Client: The target is large ribosomal subunit protein uL24, from environmental samples.

Its sequence, possibly a single domain of the protein, is: MEYPRYKVRKDDNVMVMKGKAKGKTGRVVRVIPESAKLIVEKLNMAKRHYKPSKKYPHGGIVEKELPIAVANVMILCGKCKGPVRIGRKLLGDGKKVRYCKSCKEVFDK

The starting nanobody is: EVQLVESGGGVVQPGGSLRLSCVASRISISKNLMAWYRQTPGNQRDWLATIIDRGSTVYADSVKGRFTVSRDNAKNTVYLQMNSLRPEDTALYYCRDTDSPYWGQGTLVTVSS

Predicted starting complex, target first:
Amino acid sequence: MEYPRYKVRKDDNVMVMKGKAKGKTGRVVRVIPESAKLIVEKLNMAKRHYKPSKKYPHGGIVEKELPIAVANVMILCGKCKGPVRIGRKLLGDGKKVRYCKSCKEVFDK
Amino acid sequence: EVQLVESGGGVVQPGGSLRLSCVASRISISKNLMAWYRQTPGNQRDWLATIIDRGSTVYADSVKGRFTVSRDNAKNTVYLQMNSLRPEDTALYYCRDTDSPYWGQGTLVTVSS
């Protein structure tokens, strides 16, 4: 009955509740089910330095979003404008949807 | 059932400070996600701040650096310290357990000359 298995899906807006990115918000770009993590656009950035080499003659710095644990984020409700917990329910047509426990607004349209 | 009583509102001048209180009964605030909201006439309630069971806090950008949420578990009370108040902070302020559908009466804050 729990499909998908995690509270958060690609394209949800979330707030980071813990760690260095605490209080920052962003859109989920990818969910990594195997490790219960997700990638949030432009959050939890890390820099990787490449030494000069034949492939990269000048070297460089590349920024990448590091994974964030699903347990460390909460979904932002567009109506409440803040982090909320979600509920799940079946609609009359059998469609399973997520809703905001605070204002009861359905997220999955 | 669960009761949340907000107090501490009043009239202040721009730049002033107020401390709001929210006394809870029938729940333990130490184990719940407690939050502050505010509402102006004709608008939806806006989230302001949340305090988590381990004392971590998060704030809306509009109040970050000016407002501080805290709690006193022994008194089962959540506080909102509001500094550097502006006229746009005028609103009815609510405390809430995030999982509860219940809204209390709120406490009115008016910021004006």

Consultant: Nothing here is measured in an assay: the structures and all effects on binding are a model's predictions.

Client: The first candidate changes the binder's Thr50 to Asp, in CDR2. How does it fare?

Consultant: The change is predicted to be deleterious. Thr50 only grazes the target's Pro83, yet with Asp there the model cannot place the nanobody reliably. A likely reason is that a charged carboxylate is costly to shield from water beside a nonpolar ring. The starting design remains the parent sequence.

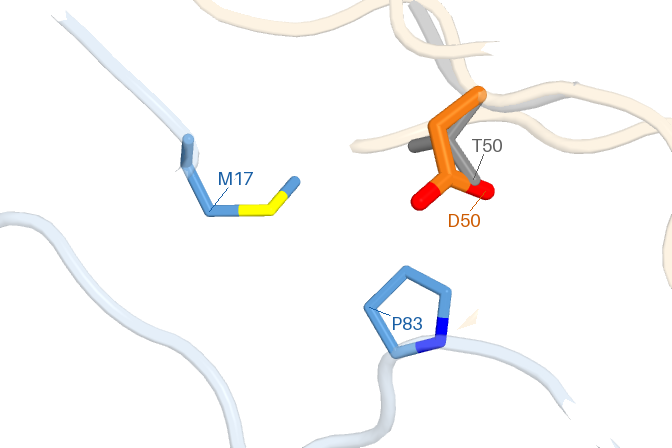
Thr50 to Asp is laid onto the earlier design's pose, with the old side chain in gray, the new one in orange and the target's Met17 and Pro83 in blue. These views use one predicted model apiece and draw its polar contacts as dashes; the discussion ignores those that don't recur across predictions.

Client: What about Asp99 to Trp, in the binder's CDR3?

Consultant: That is also predicted to be deleterious. Asp99 lies against the target's Arg85 and forms a salt bridge with it, whereas the Trp candidate has no dependable binding arrangement. Tryptophan can stack on arginine, but here that apparently cannot replace an opposite charge. Asp99 stays.

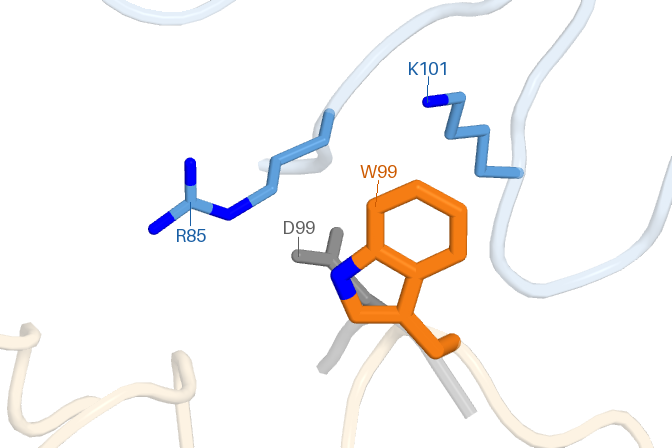
Asp99 to Trp is shown with the target's Arg85 and Lys101.

Client: And Arg54 to Gly, in CDR2?

Consultant: This one is predicted to be neutral. Arg54 puts a positive charge near the target's Lys18, while Gly makes no lasting contact. Removing a repulsion might seem helpful, but an exposed, flexible arginine may cost little to begin with. Elsewhere, the binder's Arg96 loses its close fit against the target's Ser102. The change is not kept.

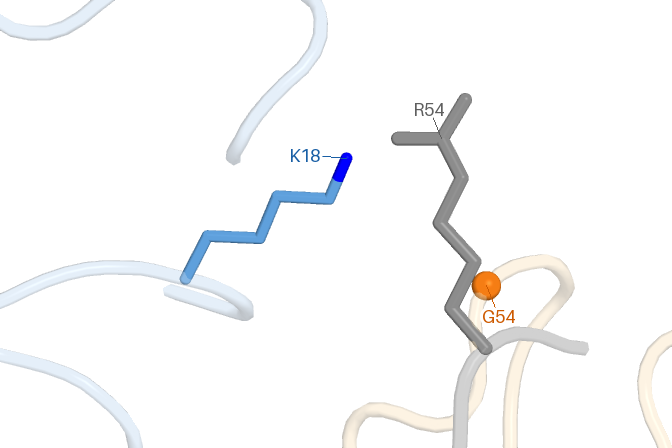
Arg54 to Gly appears beside the target's Lys18.

Client: What happens with Val58 to Trp, also in CDR2?

Consultant: The prediction is deleterious. Val58 nestles against the target's Met15, Met17 and Lys22, and with Trp no convincing complex emerges. Methionines generally welcome hydrophobic partners, so the trouble may be fitting a large indole into a spot suited to a compact side chain. Val58 remains.

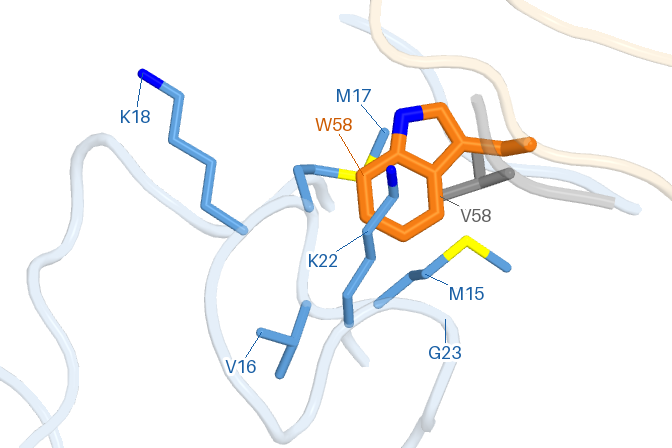
Val58 to Trp is drawn among the target's Met15, Val16, Met17, Lys18, Lys22 and Gly23.

Client: How does Ser56 to Phe do, in the same loop?

Consultant: It is predicted to be deleterious and is dropped. Ser56 brushes the target's Met17, and with Phe the nanobody's placement becomes uncertain. Aromatic rings often pair well with methionine, but perhaps this position cannot accommodate a broad, rigid one. The contacts do not settle the cause.

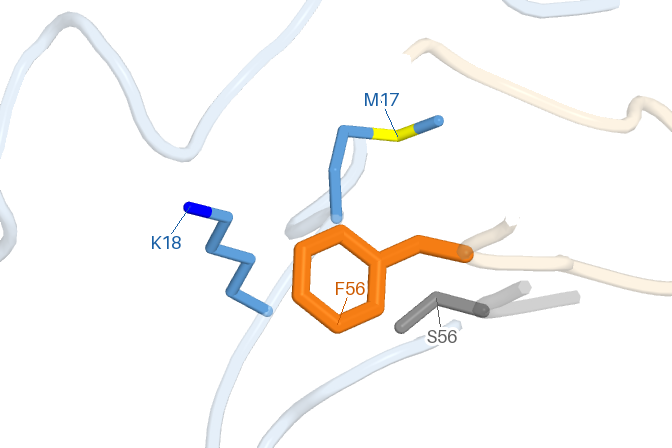
Ser56 to Phe is shown near the target's Met17 and Lys18.

Client: The next candidate combines Leu33 to Ile in CDR1 with Val58 to Tyr in CDR2. What is the result?

Consultant: Together they are predicted to be deleterious. In the parent sequence, Leu33 rests on the target's Met74 and Arg85, and Val58 on its Met15, Met17 and Lys22. The candidate cannot be positioned with confidence. Ile branches closer to the backbone than Leu, and Tyr adds bulk, so either could spoil the fit. Neither can be blamed alone, and neither is kept.

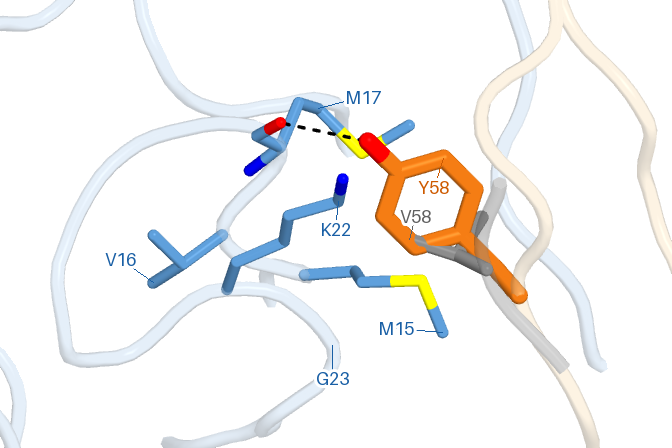
Val58 to Tyr is drawn with the target's Met15, Val16, Met17, Lys22 and Gly23.

Client: What about Arg54 to Asn in CDR2, together with Asp99 to Tyr in CDR3?

Consultant: A deleterious effect is predicted, so the parent sequence stands. Asn removes the positive charge near the target's Lys18, Tyr removes the acid paired with its Arg85, and no reliable complex results. Since Gly at binder position 54 is neutral and Trp at 99 is deleterious, the lost salt bridge is the likelier cause, though this candidate does not separate the changes.

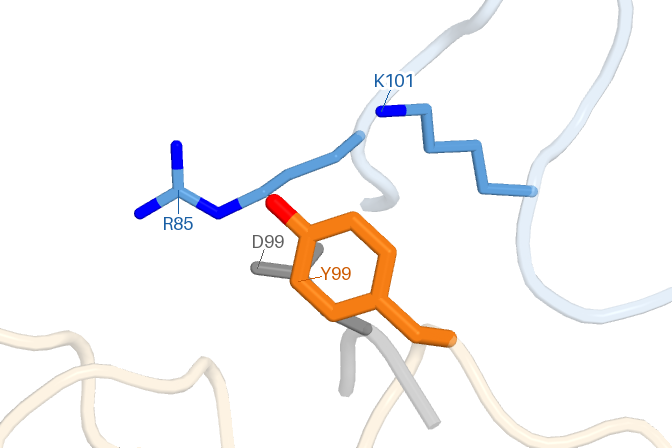
Asp99 to Tyr appears with the target's Arg85 and Lys101.

Client: Back in CDR2, what does Thr50 to Val do?

Consultant: It is predicted to be neutral and is not adopted. Val keeps the light touch on the target's Pro83 and also brushes its Met17. The binder's Ser56 gains a hydrogen bond to target Lys22, while its framework Asp46 loses a salt bridge to target Lys81. Val resembles Thr in shape, which suggests that this site can do without a hydroxyl, although it tolerates Asp poorly.

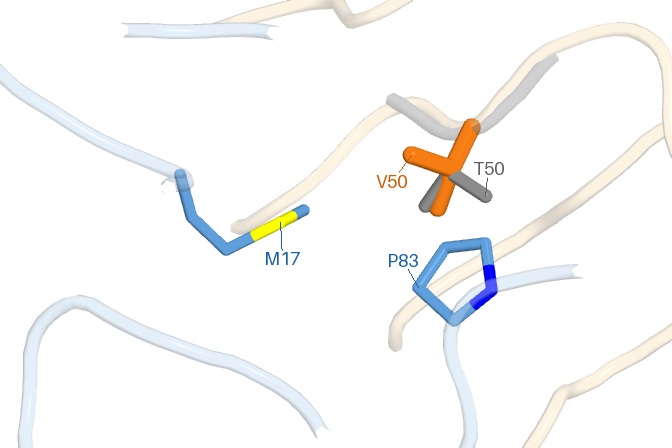
Thr50 to Val is shown with the target's Met17 and Pro83.

Client: And Val58 to Ser, further along CDR2?

Consultant: That change is predicted to be deleterious. Val's contacts with the target's Met15, Met17 and Lys22 give way to an uncertain placement. Ser probably offers the methionines too little nonpolar surface. With Trp also unfavorable, the position seems to need both hydrophobic character and modest size, and it keeps Val.

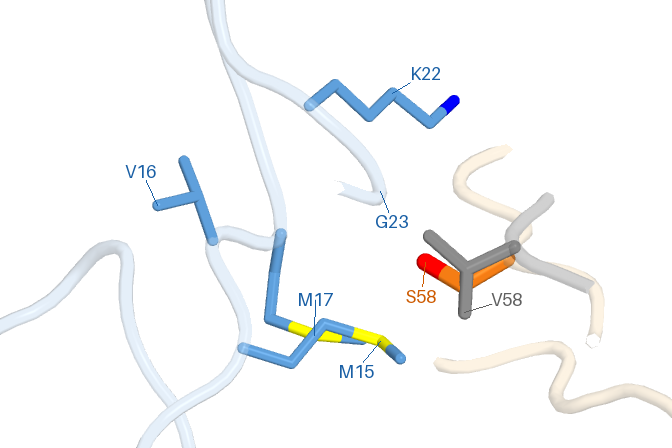
Val58 to Ser is drawn among the target's Met15, Val16, Met17, Lys22 and Gly23.

Client: What comes of Asp53 to Pro, in CDR2?

Consultant: It is predicted to be strongly beneficial. Asp53 has no consistent contact with the target, and Pro merely skims the target's Arg85. Elsewhere, the binder's Thr50 settles onto target Pro83 and its Asp99 onto target Lys101, while its Val58 and Arg96 lose their snug contacts with target Lys22 and Ser102, respectively. These exchanges hardly explain so large a gain. Proline restricts the backbone, so it may hold the loop in a favorable shape. This candidate becomes the parent sequence.

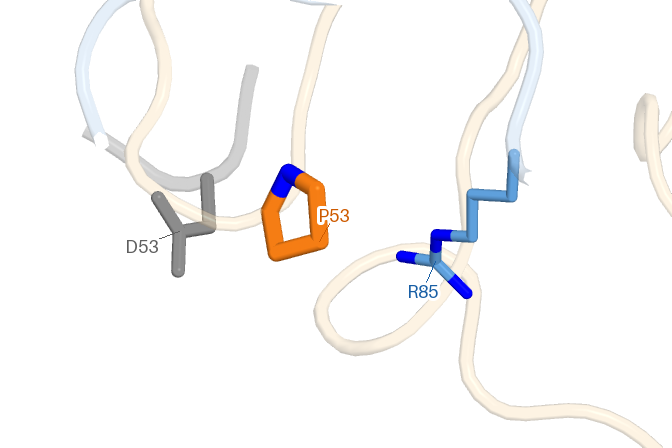
Asp53 to Pro appears near the target's Arg85.

Client: Next come Asn32 to Arg in CDR1 and Ser56 to Ile in CDR2, together. How do they fare?

Consultant: The pair is predicted to be beneficial. Binder position 32 only grazes the target's Arg85, whether as Asn or Arg. Ser56, which in the current parent sequence hydrogen bonds to the backbone of target Met17, gives way to an Ile in light contact with target Met17 and Lys22. An aliphatic side chain may suit that surface where Phe does not, but the contacts explain little and neither change can take sole credit. Both are carried forward with Pro53.

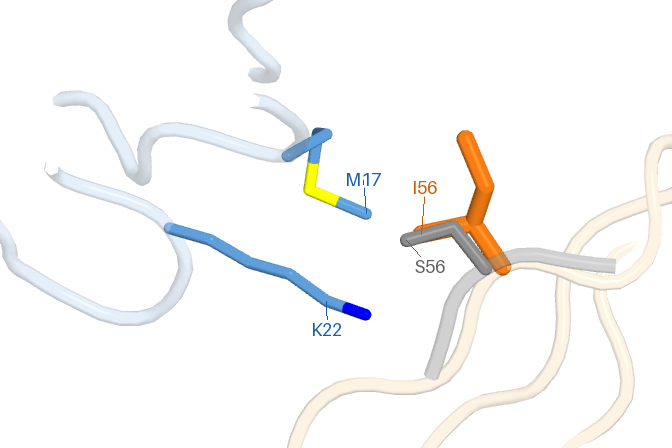
Ser56 to Ile is shown with the target's Met17 and Lys22.

Client: What about the binder's Pro101 to Gly, in CDR3?

Consultant: Here too the prediction is beneficial. Pro101 makes no persistent contact, and Gly just reaches the target's Ser102. The binder's framework Tyr37 gains a hydrogen bond to the backbone of target Cys80, and its Thr98 comes to rest on target Val84, although its Asp99 eases off target Lys101. Glycine's flexibility may let CDR3 seat itself better. Gly101 joins the parent sequence.

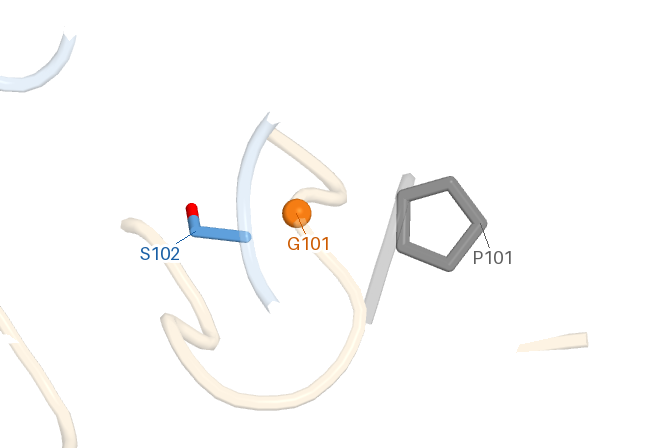
The binder's Pro101 to Gly is drawn beside the target's Ser102.

Client: How does Arg96 to Leu do, in that same loop?

Consultant: It is predicted to be deleterious. Arg96 lies against the target's Ser102 and hydrogen bonds to it, while the shorter, nonpolar Leu makes only glancing contact. The binder's Tyr37 trades its hydrogen bond to target Cys80 for simple packing. Its Lys31 also loses a backbone hydrogen bond to target Arg85, and its Leu33 loses contact with target Val84. Arginine's reach and polar tip seem to support the wider interface, and Arg96 stays.

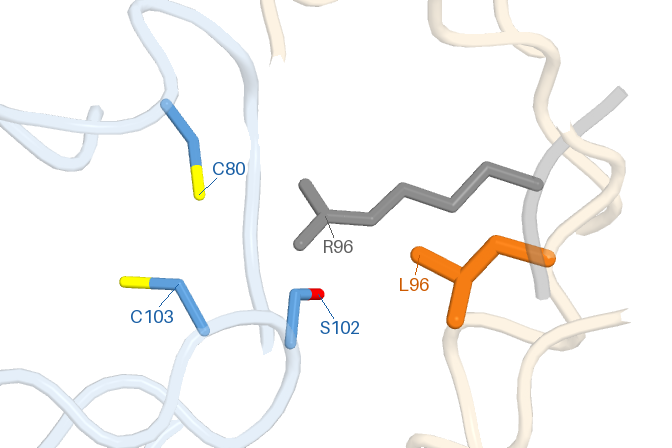
Arg96 to Leu appears with the target's Cys80, Ser102 and Cys103.

Client: And Ser100 to Asp, also in CDR3?

Consultant: The predicted effect is neutral. Ser and Asp alike only skirt the target's Lys101, Ser102 and Lys104. An acid near lysines looks attractive, but no salt bridge appears, perhaps because these side chains remain mobile and surrounded by water. The parent sequence keeps Ser100.

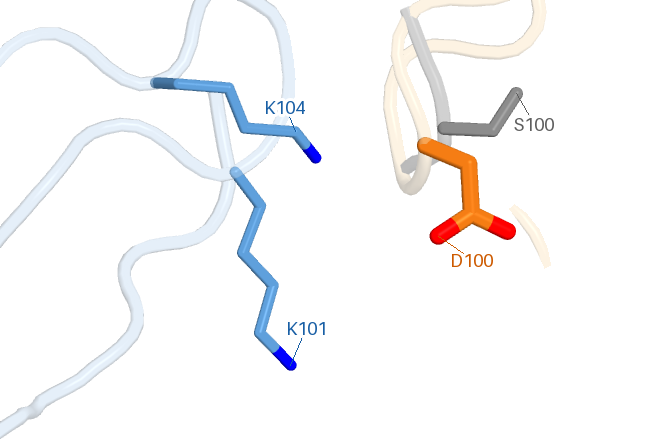
Ser100 to Asp is shown with the target's Lys101 and Lys104.

Client: What does Lys31 to Leu do, in CDR1?

Consultant: That is likewise predicted to be neutral. The binder's residue 31 hydrogen bonds to the target's Arg85 through its own backbone, and Leu preserves that bond, which probably explains why the side chain matters little. The binder's Ile56 loses the close contact it now has with target Met17, at no evident cost. Lys31 is retained.

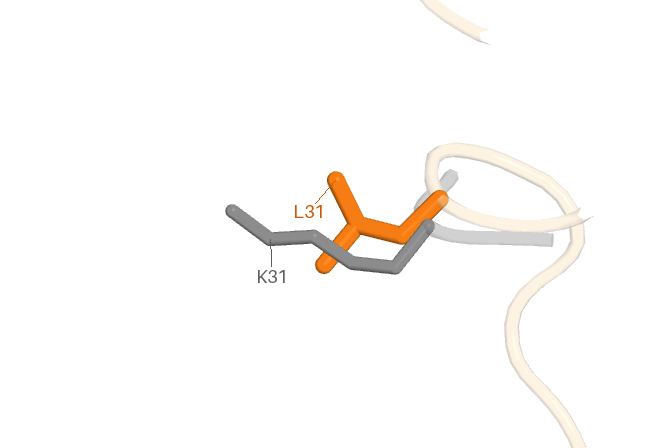
Lys31 to Leu is shown with no target residue close enough to be drawn.

Client: What about Asp99 to Gly, in CDR3?

Consultant: This change is predicted to be strongly deleterious. Both the salt bridge and the packing with the target's Arg85 vanish, leaving faint contacts with its Lys101 and Lys104. The binder's Lys31 loses its hydrogen bond to that same arginine, and its Ile56 and Thr98 loosen from target Met17 and Val84, respectively. A new hydrogen bond from binder Gln44 to target Lys81 does not compensate. Since both Trp and Gly fare poorly, the missing carboxylate is a better explanation than size. Asp99 remains.

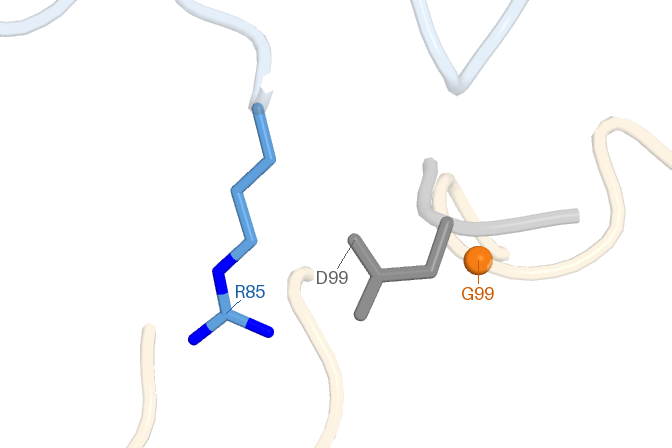
Asp99 to Gly is drawn with the target's Arg85.

Client: And Arg96 to Tyr, in CDR3?

Consultant: A strongly deleterious effect is predicted. Tyr keeps both the hydrogen bond and the close contact with the target's Ser102, but the nanobody shifts. Its Gln44 now leans on target Lys79, and its Trp47 forms a backbone-to-backbone hydrogen bond with target Cys80. As with Leu at this position, the binder's Lys31 and Tyr37 lose their hydrogen bonds to target Arg85 and Cys80, and its Leu33 leaves target Val84. Bonding to Ser102 therefore seems insufficient: arginine may do it with a geometry that leaves the other contacts in place. The change is discarded.

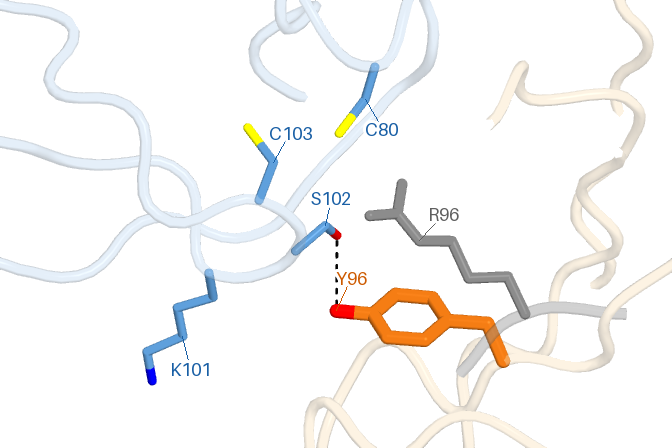
Arg96 to Tyr appears among the target's Cys80, Lys101, Ser102 and Cys103.

Client: Which design is best overall?

Consultant: It is the one carrying Asn32 to Arg, Asp53 to Pro, Ser56 to Ile and Pro101 to Gly. Together these are predicted to be strongly beneficial relative to the start, with moderate confidence in the modelled interface.

Its sequence is: EVQLVESGGGVVQPGGSLRLSCVASRISISKRLMAWYRQTPGNQRDWLATIIPRGITVYADSVKGRFTVSRDNAKNTVYLQMNSLRPEDTALYYCRDTDSGYWGQGTLVTVSS

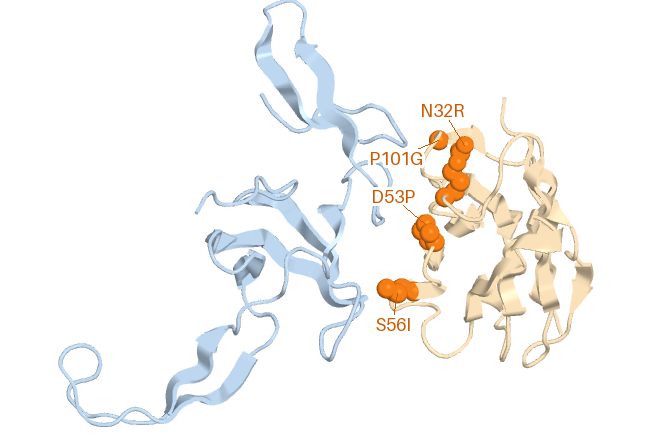
The whole final complex is shown with the target in pale blue, the binder in pale orange and the side chains that differ from the start as orange spheres.

Client: So what does this target want from a binder?

Consultant: The predictions favor hydrophobic contact with its methionines and the stretch around its Pro83, supported by well-placed charges. On the binder, that means Asp99 to pair with target Arg85, a long, polar Arg96 against target Ser102, and a compact, nonpolar Val58 on target Met15 and Met17. Binder position 50 suits a small, uncharged residue, Thr or Val, beside target Pro83.

In the modelled complex, the binder's Leu33 also covers target Met74, Val84 and Arg85, its Ile56 meets target Met17 and Lys18, and its Thr98 rests on target Val84. The framework contributes too: Trp47 lies across target Met15 and Lys81 through Pro83, Asp46 pairs with target Lys81, and Tyr37 bonds to the backbone of target Cys80. The backbones of binder residues 31 and 57 hydrogen bond to target Arg85 and Lys22, respectively. These roles rest mainly on the predicted structure.

The predictions also favor Pro53 and Gly101 in the binder, probably for loop shape, since neither makes much contact. They give no reward for simply removing the positive charge at binder position 54 or adding a negative one at 100. They argue against Asp at 50, Phe at 56, a bulky aromatic or small polar residue at 58, Leu or Tyr at 96, and giving up the acid at 99.